# Nanobody substitutions against a bacterial antibiotic biosynthesis monooxygenase

The nanobody covers a mostly helical surface of this bacterial antibiotic biosynthesis monooxygenase, where nonpolar side chains lie among charged and polar ones. Every structure and binding outcome here is a computational prediction, not a measurement.

Target sequence: MLTKAVFATLVAREGKEAEVEVFLRSAKTIIEGEPGTRTWYAVKINSREYGIFDTFDDEKGMQTHLHGRVAEALAAQAPELFSEDPIISTYDILANT

Starting nanobody: QVQLQESGGGLVQAGGSLRLSCAASGRTDDILFMGWFRQAPGKEREFVAAVSWSDGETYNADSVKGRFTISRDNAKNTVSLQMNSLKPEDTAVYYCAAITKDISYSPLWDYWGQGTQVTVSS

The predicted pose of the binder on its target:
């Protein structure tokens, strides 16, 4: 049963859009090796804005992901790729299908 | 533990074409993406193009869209960059790079070649 979610908002620097998309596509493959992350969606909101929505069974799975390889790579890449610090928020899931 | 070797650089007149190749060896099963960066004298290294190793989806910097085409050959573990309509501004050292599943967590592009010079004369 999914109980926890994370949503991250990313704003690409002008000219970095392709690299942000490569980063997000590479992260999918890495997340597939992370069983505590139940669902993971990377979305393009507009020409420069992207989002990541993730779901977890519990707090432990969420915290493992937030301290995992993709989260570390995101933080390390942020100064070069994004014009604003990524906004990362956590949520309790009230309902899902 | 992936090694990358570029080839195909050289001198070409503006408006001309070149094809770069990059061969990967070592633990190539771990490759997720291969791509190209370039660095002109006195400038920062910039992204040119990348291709996903699993599905072949390609990504190009705006500065080369419509002129450069990246392609892959998974059987030979190579990536190529077809560069058409070359401009003097494309003069740079071109580097092959790879993203892998390797445990080295940062930077994203884990492995780099030595570079190959492309010079576009007017």
């Amino acid at each position: 049963m999914l109980t926890k979610a994370v949503f991250a908002t990313l704003v690409a620097r002008e000219g970095k859009e392709a690299e942000v998309e490569v980063f997000l596509r590479s992260a999918k493959t890495i997340i597939e090796g992370e069983p505590g992350t139940r669902t993971w969606y990377a979305v393009k909101i507009n020409s420069r804005e992207y989002g990541i929505f993730d779901t977890f069974d519990d707090e432990k799975g969420m915290q493992t992901h937030l301290h995992g390889r993709v989260a570390e790579a995101l933080a390390a890449q942020a100064p070069e790729l994004f014009s604003e610090d990524p906004i990362i928020s956590t949520y309790d899931i009230l309902a899902n299908t | 533990q992936v090694q990358l070797q570029e080839s195909g650089g050289g001198l070409v007149q503006a408006g001309g074409s070149l094809r770069l190749s990059c061969a990967a060896s070592g633990r190539t099963d771990d490759i997720l993406f291969m791509g190209w960066f370039r660095q002109a004298p006195g400038k920062e290294r910039e992204f040119v193009a990348a291709v996903s190793w699993s599905d072949g989806e390609t990504y190009n910097a705006d500065s080369v869209k419509g002129r450069f085409t990246i392609s892959r050959d998974n059987a030979k573990n190579t990536v190529s960059l077809q560069m058409n309509s070359l401009k003097p501004e494309d003069t740079a050292v071109y580097y092959c790079a790879a993203i892998t599943k390797d445990i080295s967590y940062s930077p994203l592009w884990d492995y780099w070649g030595q570079g190959t010079q492309v010079t576009v004369s007017s």

Numbering is sequential along each chain, without an antibody numbering scheme. At the start, the nanobody's CDR1 and CDR2 loops lie along the target helix spanning Glu21 to Thr29. CDR3 touches that helix too and reaches the target's Arg69 and Gln77. Each trial modifies the running best, initially the starting nanobody, and is compared with it.

## Trial 1: Leu32 to Gln, Phe33 to Ser

Predicted affinity falls with these CDR1 substitutions. Leu32 rests against target Thr29, and Phe33 covers target Val22, Arg25 and Ser26, whereas their polar replacements only graze the helix. New contacts appear elsewhere, but the lost nonpolar coverage probably outweighs them.

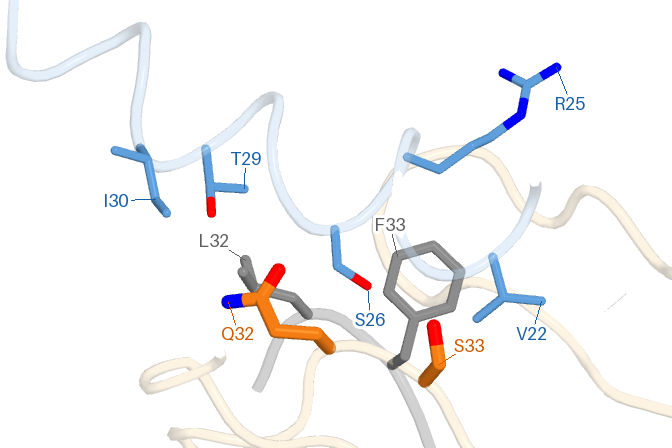
Leu32 to Gln and Phe33 to Ser near target Val22, Arg25, Ser26 and Thr29, with old side chains gray, new ones orange and target residues blue. Each close-up shows one of several predicted models, with close polar atoms joined by dashes; the text goes by what most predictions agree on, which may be fewer bonds.

## Trial 2: Ser104 to Tyr, Tyr105 to Thr

This CDR3 pair scores about level with the running best. Ser104 only brushes target Arg69, while Tyr104 settles against target Ile30, Val70 and Ala73. Thr105 loses a faint contact with target Glu72. The added packing brings no net gain, and the starting design stays.

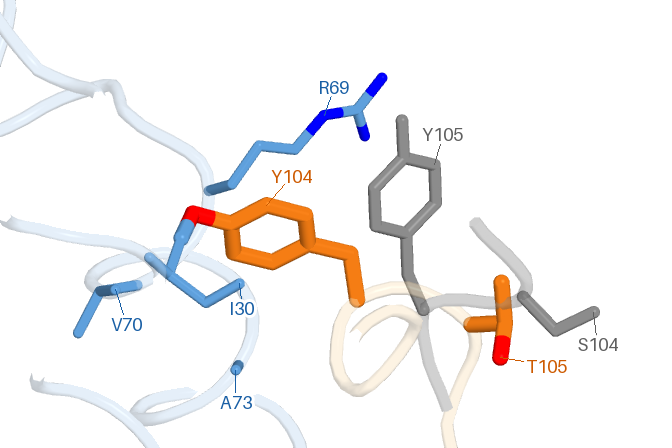
Ser104 to Tyr and Tyr105 to Thr near target Ile30, Arg69, Val70 and Ala73, with the old binder overlaid on the new pose.

## Trial 3: Ala50 to Ser, Asp110 to Leu

The calculation strongly disfavors this combination. Ala50 in CDR2 lightly touches target Val22, and Asp110 in CDR3 has no lasting target contact. The variant cannot be placed reliably, so contacts offer no explanation. An effect on the nanobody's own loop structure is possible.

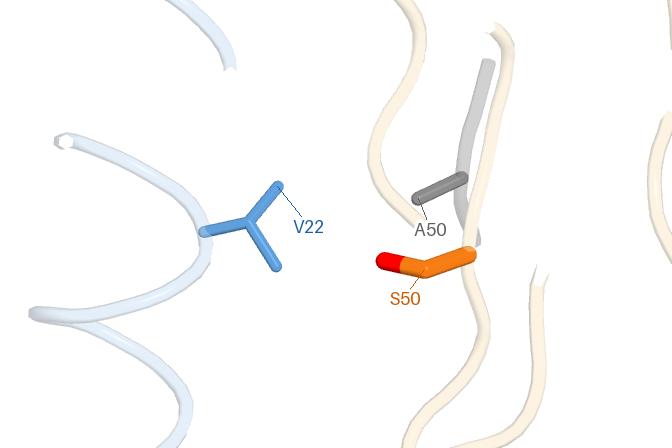
The Ala50 to Ser substitution beside target Val22.

## Trial 4: Tyr59 to Phe, Ser106 to Asn

Predicted affinity is essentially unchanged. Phe59 in CDR2 keeps the ring against target Glu21 and Val22, but without a hydroxyl it packs against target Arg25 instead of hydrogen bonding to it. The salt bridge to that arginine passes from the nanobody's Asp55 to Glu57, and Asn106 skims target Ala76. The hydroxyl seems dispensable here, though the pair is not kept.

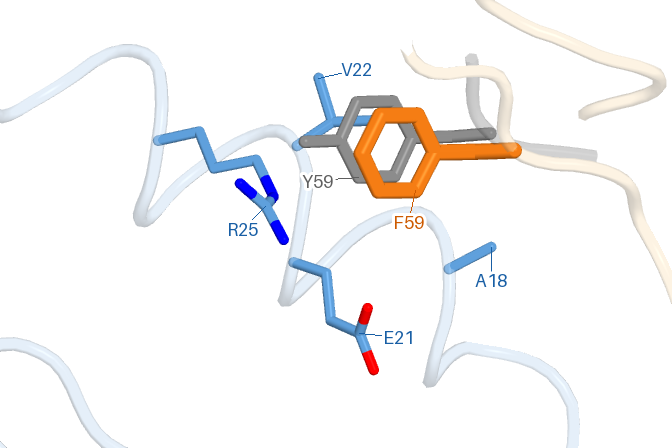
Tyr59 to Phe among target Ala18, Glu21, Val22 and Arg25.

## Trial 5: Ser104 to Phe, Tyr105 to Phe

With these phenylalanines, the modelled interaction holds about steady. Phe104 lies against target Arg69 and Glu72, more contact than serine makes, while Phe105 has no consistent partner. The nanobody's Ile99 also leaves target Ser26. Neither pair with a ring at 104 displaces the running best.

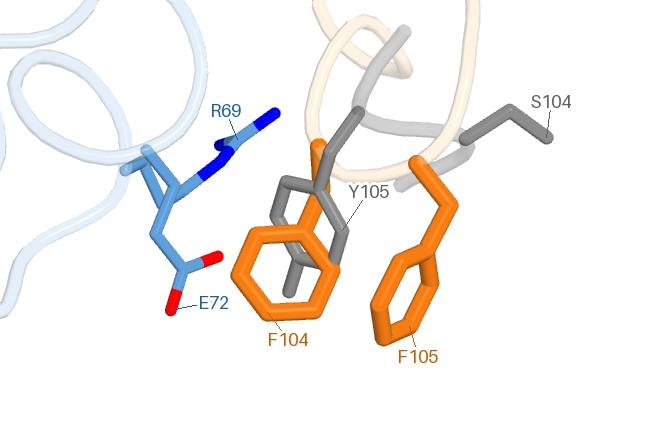
Ser104 to Phe and Tyr105 to Phe near target Arg69 and Glu72, with the old binder overlaid on the new pose.

## Trial 6: Leu32 to Ile, Leu108 to Tyr

Predicted affinity rises, and this design becomes the running best. Ile32 keeps the contact with target Thr29 and adds target Ser26. Tyr108 in CDR3 retains leucine's packing against target Phe23 and Gln77, and also hydrogen bonds to the backbone of target Glu19. Both substitutions plausibly improve the fit, despite the loss of the salt bridge from the nanobody's Asp55, but their shares cannot be separated.

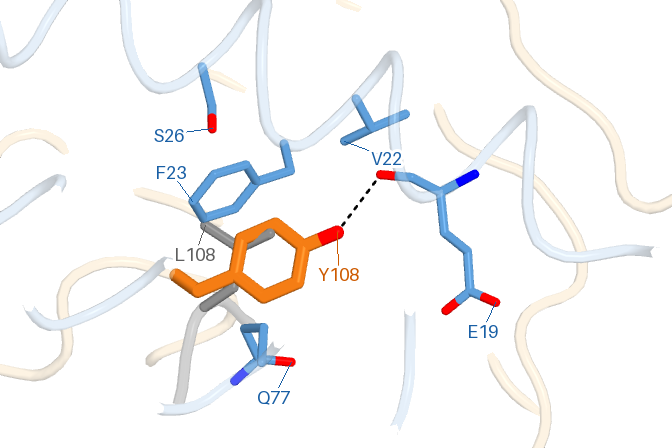
Leu108 to Tyr among target Glu19, Val22, Phe23, Ser26 and Gln77.

## Trial 7: Pro107 to Asp, Tyr108 to Leu

The variant scores roughly the same as the running best, which stays. Asp107 gives up proline's contact with target Ala73, and Leu108 keeps target Phe23 but loses the hydrogen bond. The nanobody's Tyr105 now leans on target Arg69 and Glu72, perhaps compensating. This argues against crediting the previous gain to that hydrogen bond alone.

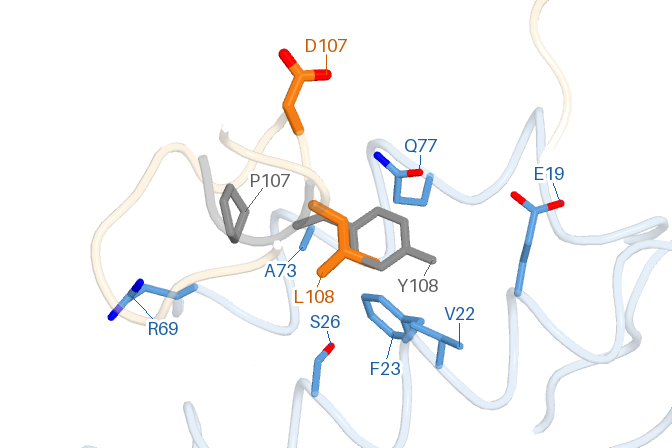
Pro107 to Asp and Tyr108 to Leu near target Glu19, Phe23, Ala73 and Gln77.

## Trial 8: Phe33 to Arg, Ser106 to Ala

Predicted affinity falls sharply. No trustworthy pose emerges, so only the old contacts are informative. Ser106 merely grazes target Arg69, whereas Phe33 covers target Val22, Arg25 and Ser26. Arg33 is the likelier cause, since it would put positive charge beside both a nonpolar valine and another arginine.

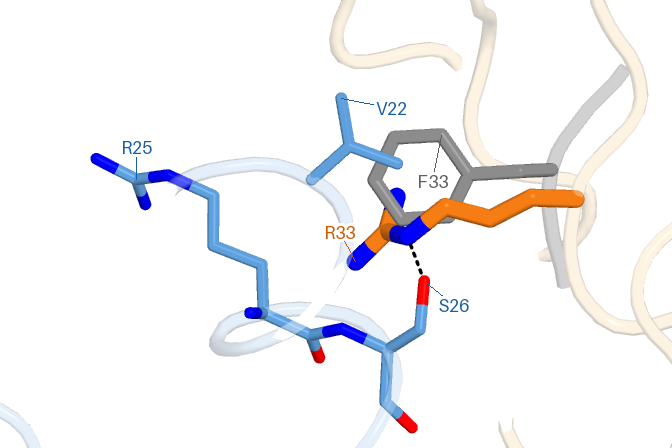
Phe33 to Arg beside target Val22, Arg25 and Ser26.

## Trial 9: Phe33 to Gln, Asp102 to Tyr

This pair scores far below the running best. The model again finds no dependable placement. Glutamine is neutral, which suggests that losing the Phe33 ring is a problem even without added charge. However, Asp102 in CDR3, whose backbone hydrogen bonds to target Arg69, changes too and may share the blame.

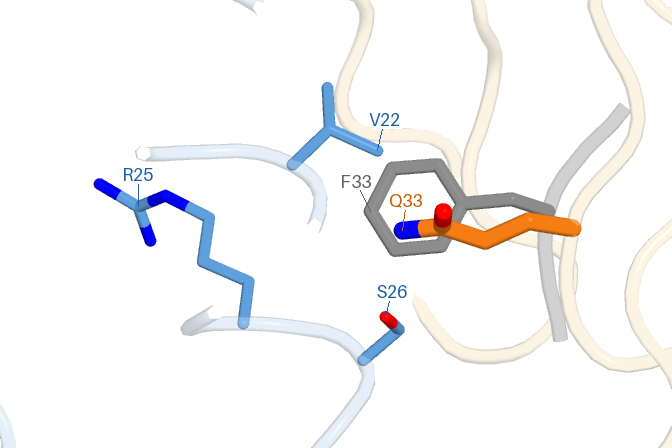
Phe33 to Gln beside target Val22, Arg25 and Ser26.

## Trial 10: Thr100 to Asn, Tyr108 to Arg

The calculation has no clear preference, so the running best remains. Asn100 in CDR3 loses a marginal contact with target Arg69. Arg108 gives up tyrosine's packing and hydrogen bond, only brushing target Ala73 and Gln77. Other nanobody residues may make up the difference: Pro107 meets target Phe23, and Asp55 regains its salt bridge to target Arg25.

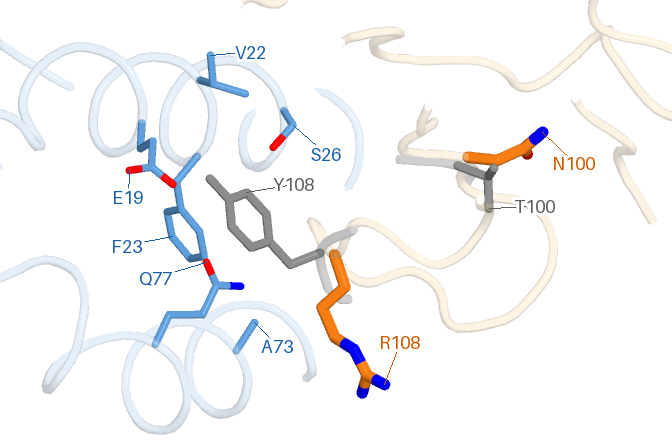
Thr100 to Asn and Tyr108 to Arg, with target Glu19, Phe23, Ala73 and Gln77.

## Trial 11: Thr100 to Leu, Asp102 to Leu

The modelled interaction gets weaker. Neither leucine finds a steady partner, and the backbone hydrogen bond from position 102 to target Arg69 disappears. Leucine has the same backbone groups as aspartate, so the loss may reflect a shift in the loop.

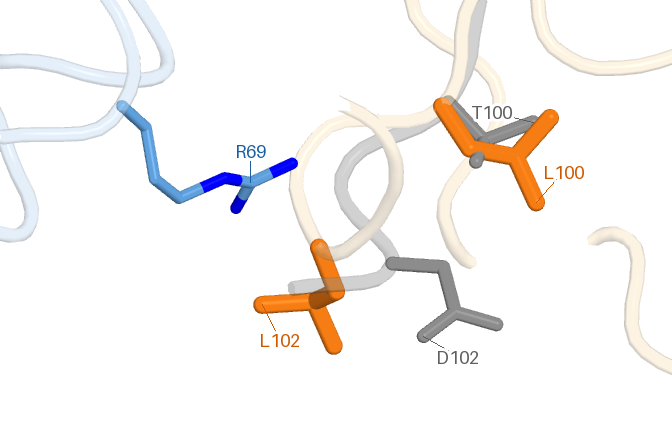
Thr100 to Leu and Asp102 to Leu near target Arg69.

## Trial 12: Ala50 to Ile, Glu57 to Gln

These CDR2 substitutions are heavily disfavored by the calculation. Ala50 just reaches target Val22, and Glu57 has no stable target contact in the running best. Isoleucine might crowd the site, and glutamine removes a negative charge near target Arg25, but without a reliable pose both ideas are guesses.

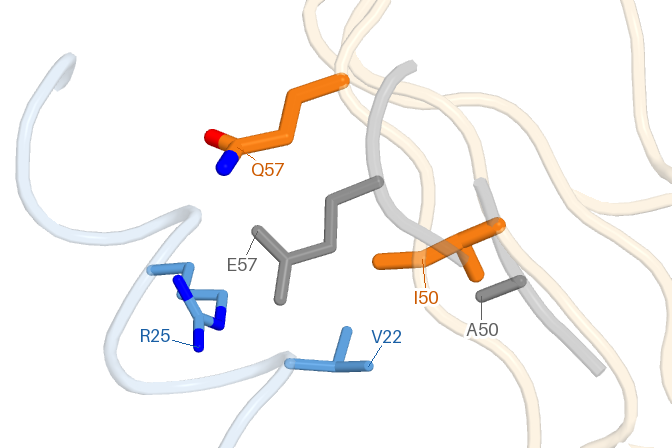
Ala50 to Ile and Glu57 to Gln near target Val22 and Arg25.

## Trial 13: Thr100 to Val, Tyr108 to Lys

Predicted affinity hardly moves, and the pair is not kept. Val100 makes no lasting contact, and Lys108 trades tyrosine's interactions for light touches on target Ala73 and Gln77. As with Arg108, the nanobody's Pro107 takes over target Phe23 and the Asp55 salt bridge returns. Position 108 looks tolerant, perhaps because its neighbor can cover for it.

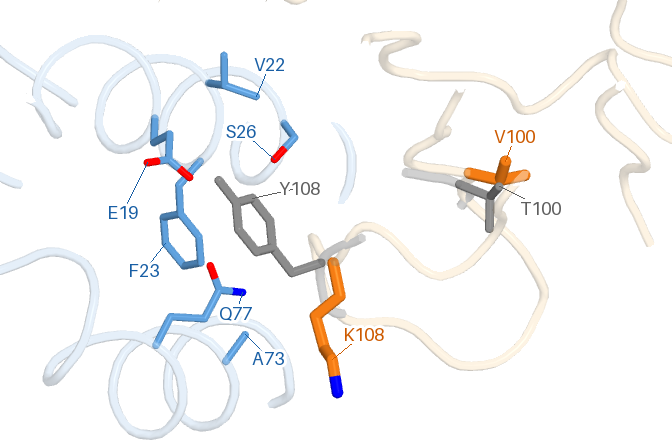
Thr100 to Val and Tyr108 to Lys, with target Glu19, Phe23, Ala73 and Gln77.

## Trial 14: Ala50 to Ser, Lys101 to Arg

This design scores below the running best. Ser50 grazes target Val22 as alanine does, and Arg101 in CDR3 rests on target Thr29 as lysine does. The nanobody's Pro107 even gains contacts with target Ser26 and Ile30, so the contacts do not explain the drop. Every pair that replaces Ala50 has now lost ground.

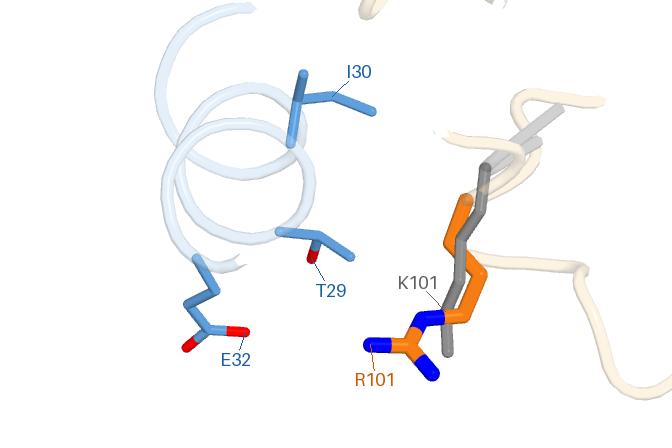
Lys101 to Arg near target Thr29, Ile30 and Glu32.

## Trial 15: Tyr105 to Ser, Asp110 to Asn

The modelled interaction gets stronger, giving a new running best. Tyr105 only skims target Arg69, whereas Ser105 hydrogen bonds to it through the backbone. The smaller residue may let CDR3 settle differently. Asn110, like the aspartate, has no steady target contact, but removing the charge could contribute indirectly.

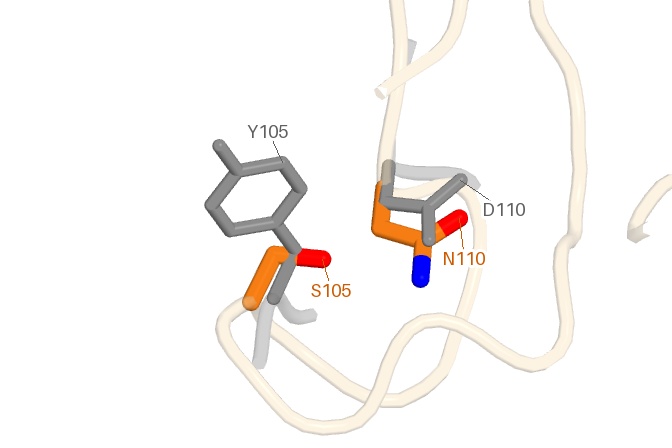
Tyr105 to Ser and Asp110 to Asn, with no target residue near enough to be drawn.

## Trial 16: Ile32 to Asn, Asp102 to Leu

Predicted affinity falls with this pair. Asn32 forms a hydrogen bond to the backbone of target Ser26 but gives up isoleucine's packing against target Ser26, Thr29 and Ile30. Leu102 only brushes target Ile30, and positions 102 and 105 both lose their backbone bonds to target Arg69. Either substitution could be responsible, as both echo earlier losing pairs.

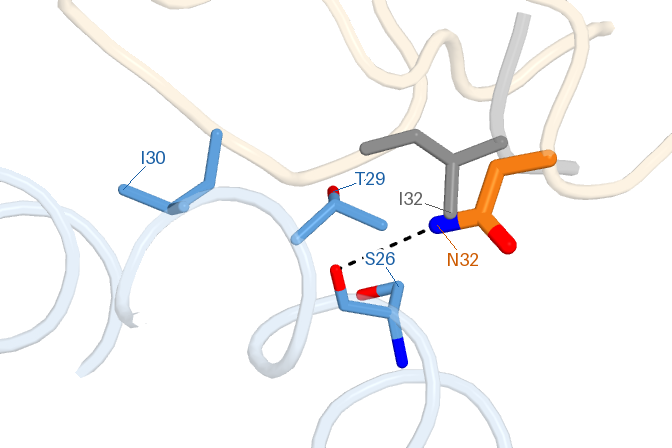
Ile32 to Asn beside target Ser26, Thr29 and Ile30.

## Trial 17: Ile103 to Trp, Ser106 to Arg

The calculation favors this CDR3 pair, and both substitutions are kept. Ile103 packs against target Arg69 and hydrogen bonds to it through the backbone. Trp103 spans both helices, meeting target Phe23, Ser26, Ala27, Ile30, Arg69, Val70 and Ala73. The loop's backbone bonds to that arginine are lost, while the nanobody's Tyr108 and Trp109 gain contact with target Val22. Arg106 has no steady partner, so the large ring on this mostly nonpolar patch is the likely source of the gain, although it is not tested alone.

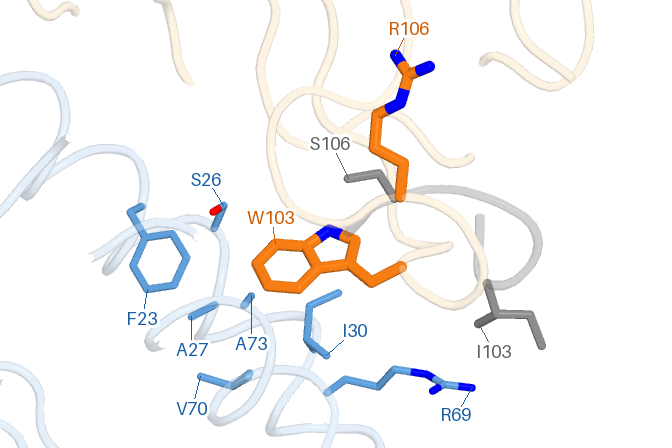
Ile103 to Trp and Ser106 to Arg near target Phe23, Ile30, Arg69, Val70 and Ala73, with the old binder overlaid on the new pose.

## The resulting design

The best design overall carries Ile32, Trp103, Ser105, Arg106, Tyr108 and Asn110, from trials 6, 15 and 17. Its predicted affinity is far above that of the start, and its interface is modelled with confidence.

Final nanobody: QVQLQESGGGLVQAGGSLRLSCAASGRTDDIIFMGWFRQAPGKEREFVAAVSWSDGETYNADSVKGRFTISRDNAKNTVSLQMNSLKPEDTAVYYCAAITKDWSSRPYWNYWGQGTQVTVSS

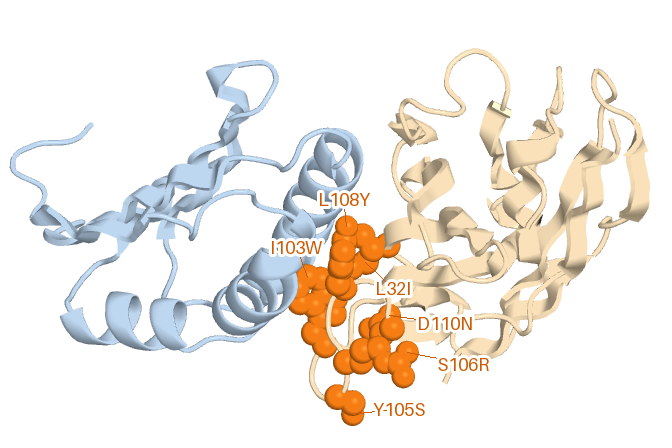
The whole final complex, with the target pale blue, the nanobody pale orange and side chains that differ from the start as orange spheres.

## What this target wants from a binder

The predictions favor nonpolar coverage of the target helix from Val22 to Ile30. On the nanobody, that means an aliphatic residue at 32, phenylalanine at 33 and a ring at 59, where tyrosine and phenylalanine both appear to serve. Trp109 adds cover for target Val22.

They also favor a large aromatic at 103, bridging target Phe23 and Ile30 to Val70 and Ala73. Rings at 104 bring no net benefit in the pairs tried. Tyrosine fits at 108, though leucine, arginine and lysine are tolerated, and Ser105 with Asn110 is favored as a pair. Individual hydrogen bonds and salt bridges seem more exchangeable than the central packing.

The calculations argue against polar replacements at 32 and 33, replacing Ala50, and bulky hydrophobic residues at 102. Leu110, Gln57 and Arg101 also deserve caution, though each appears only alongside a change at 50. Because all substitutions come in pairs, these preferences remain inferences.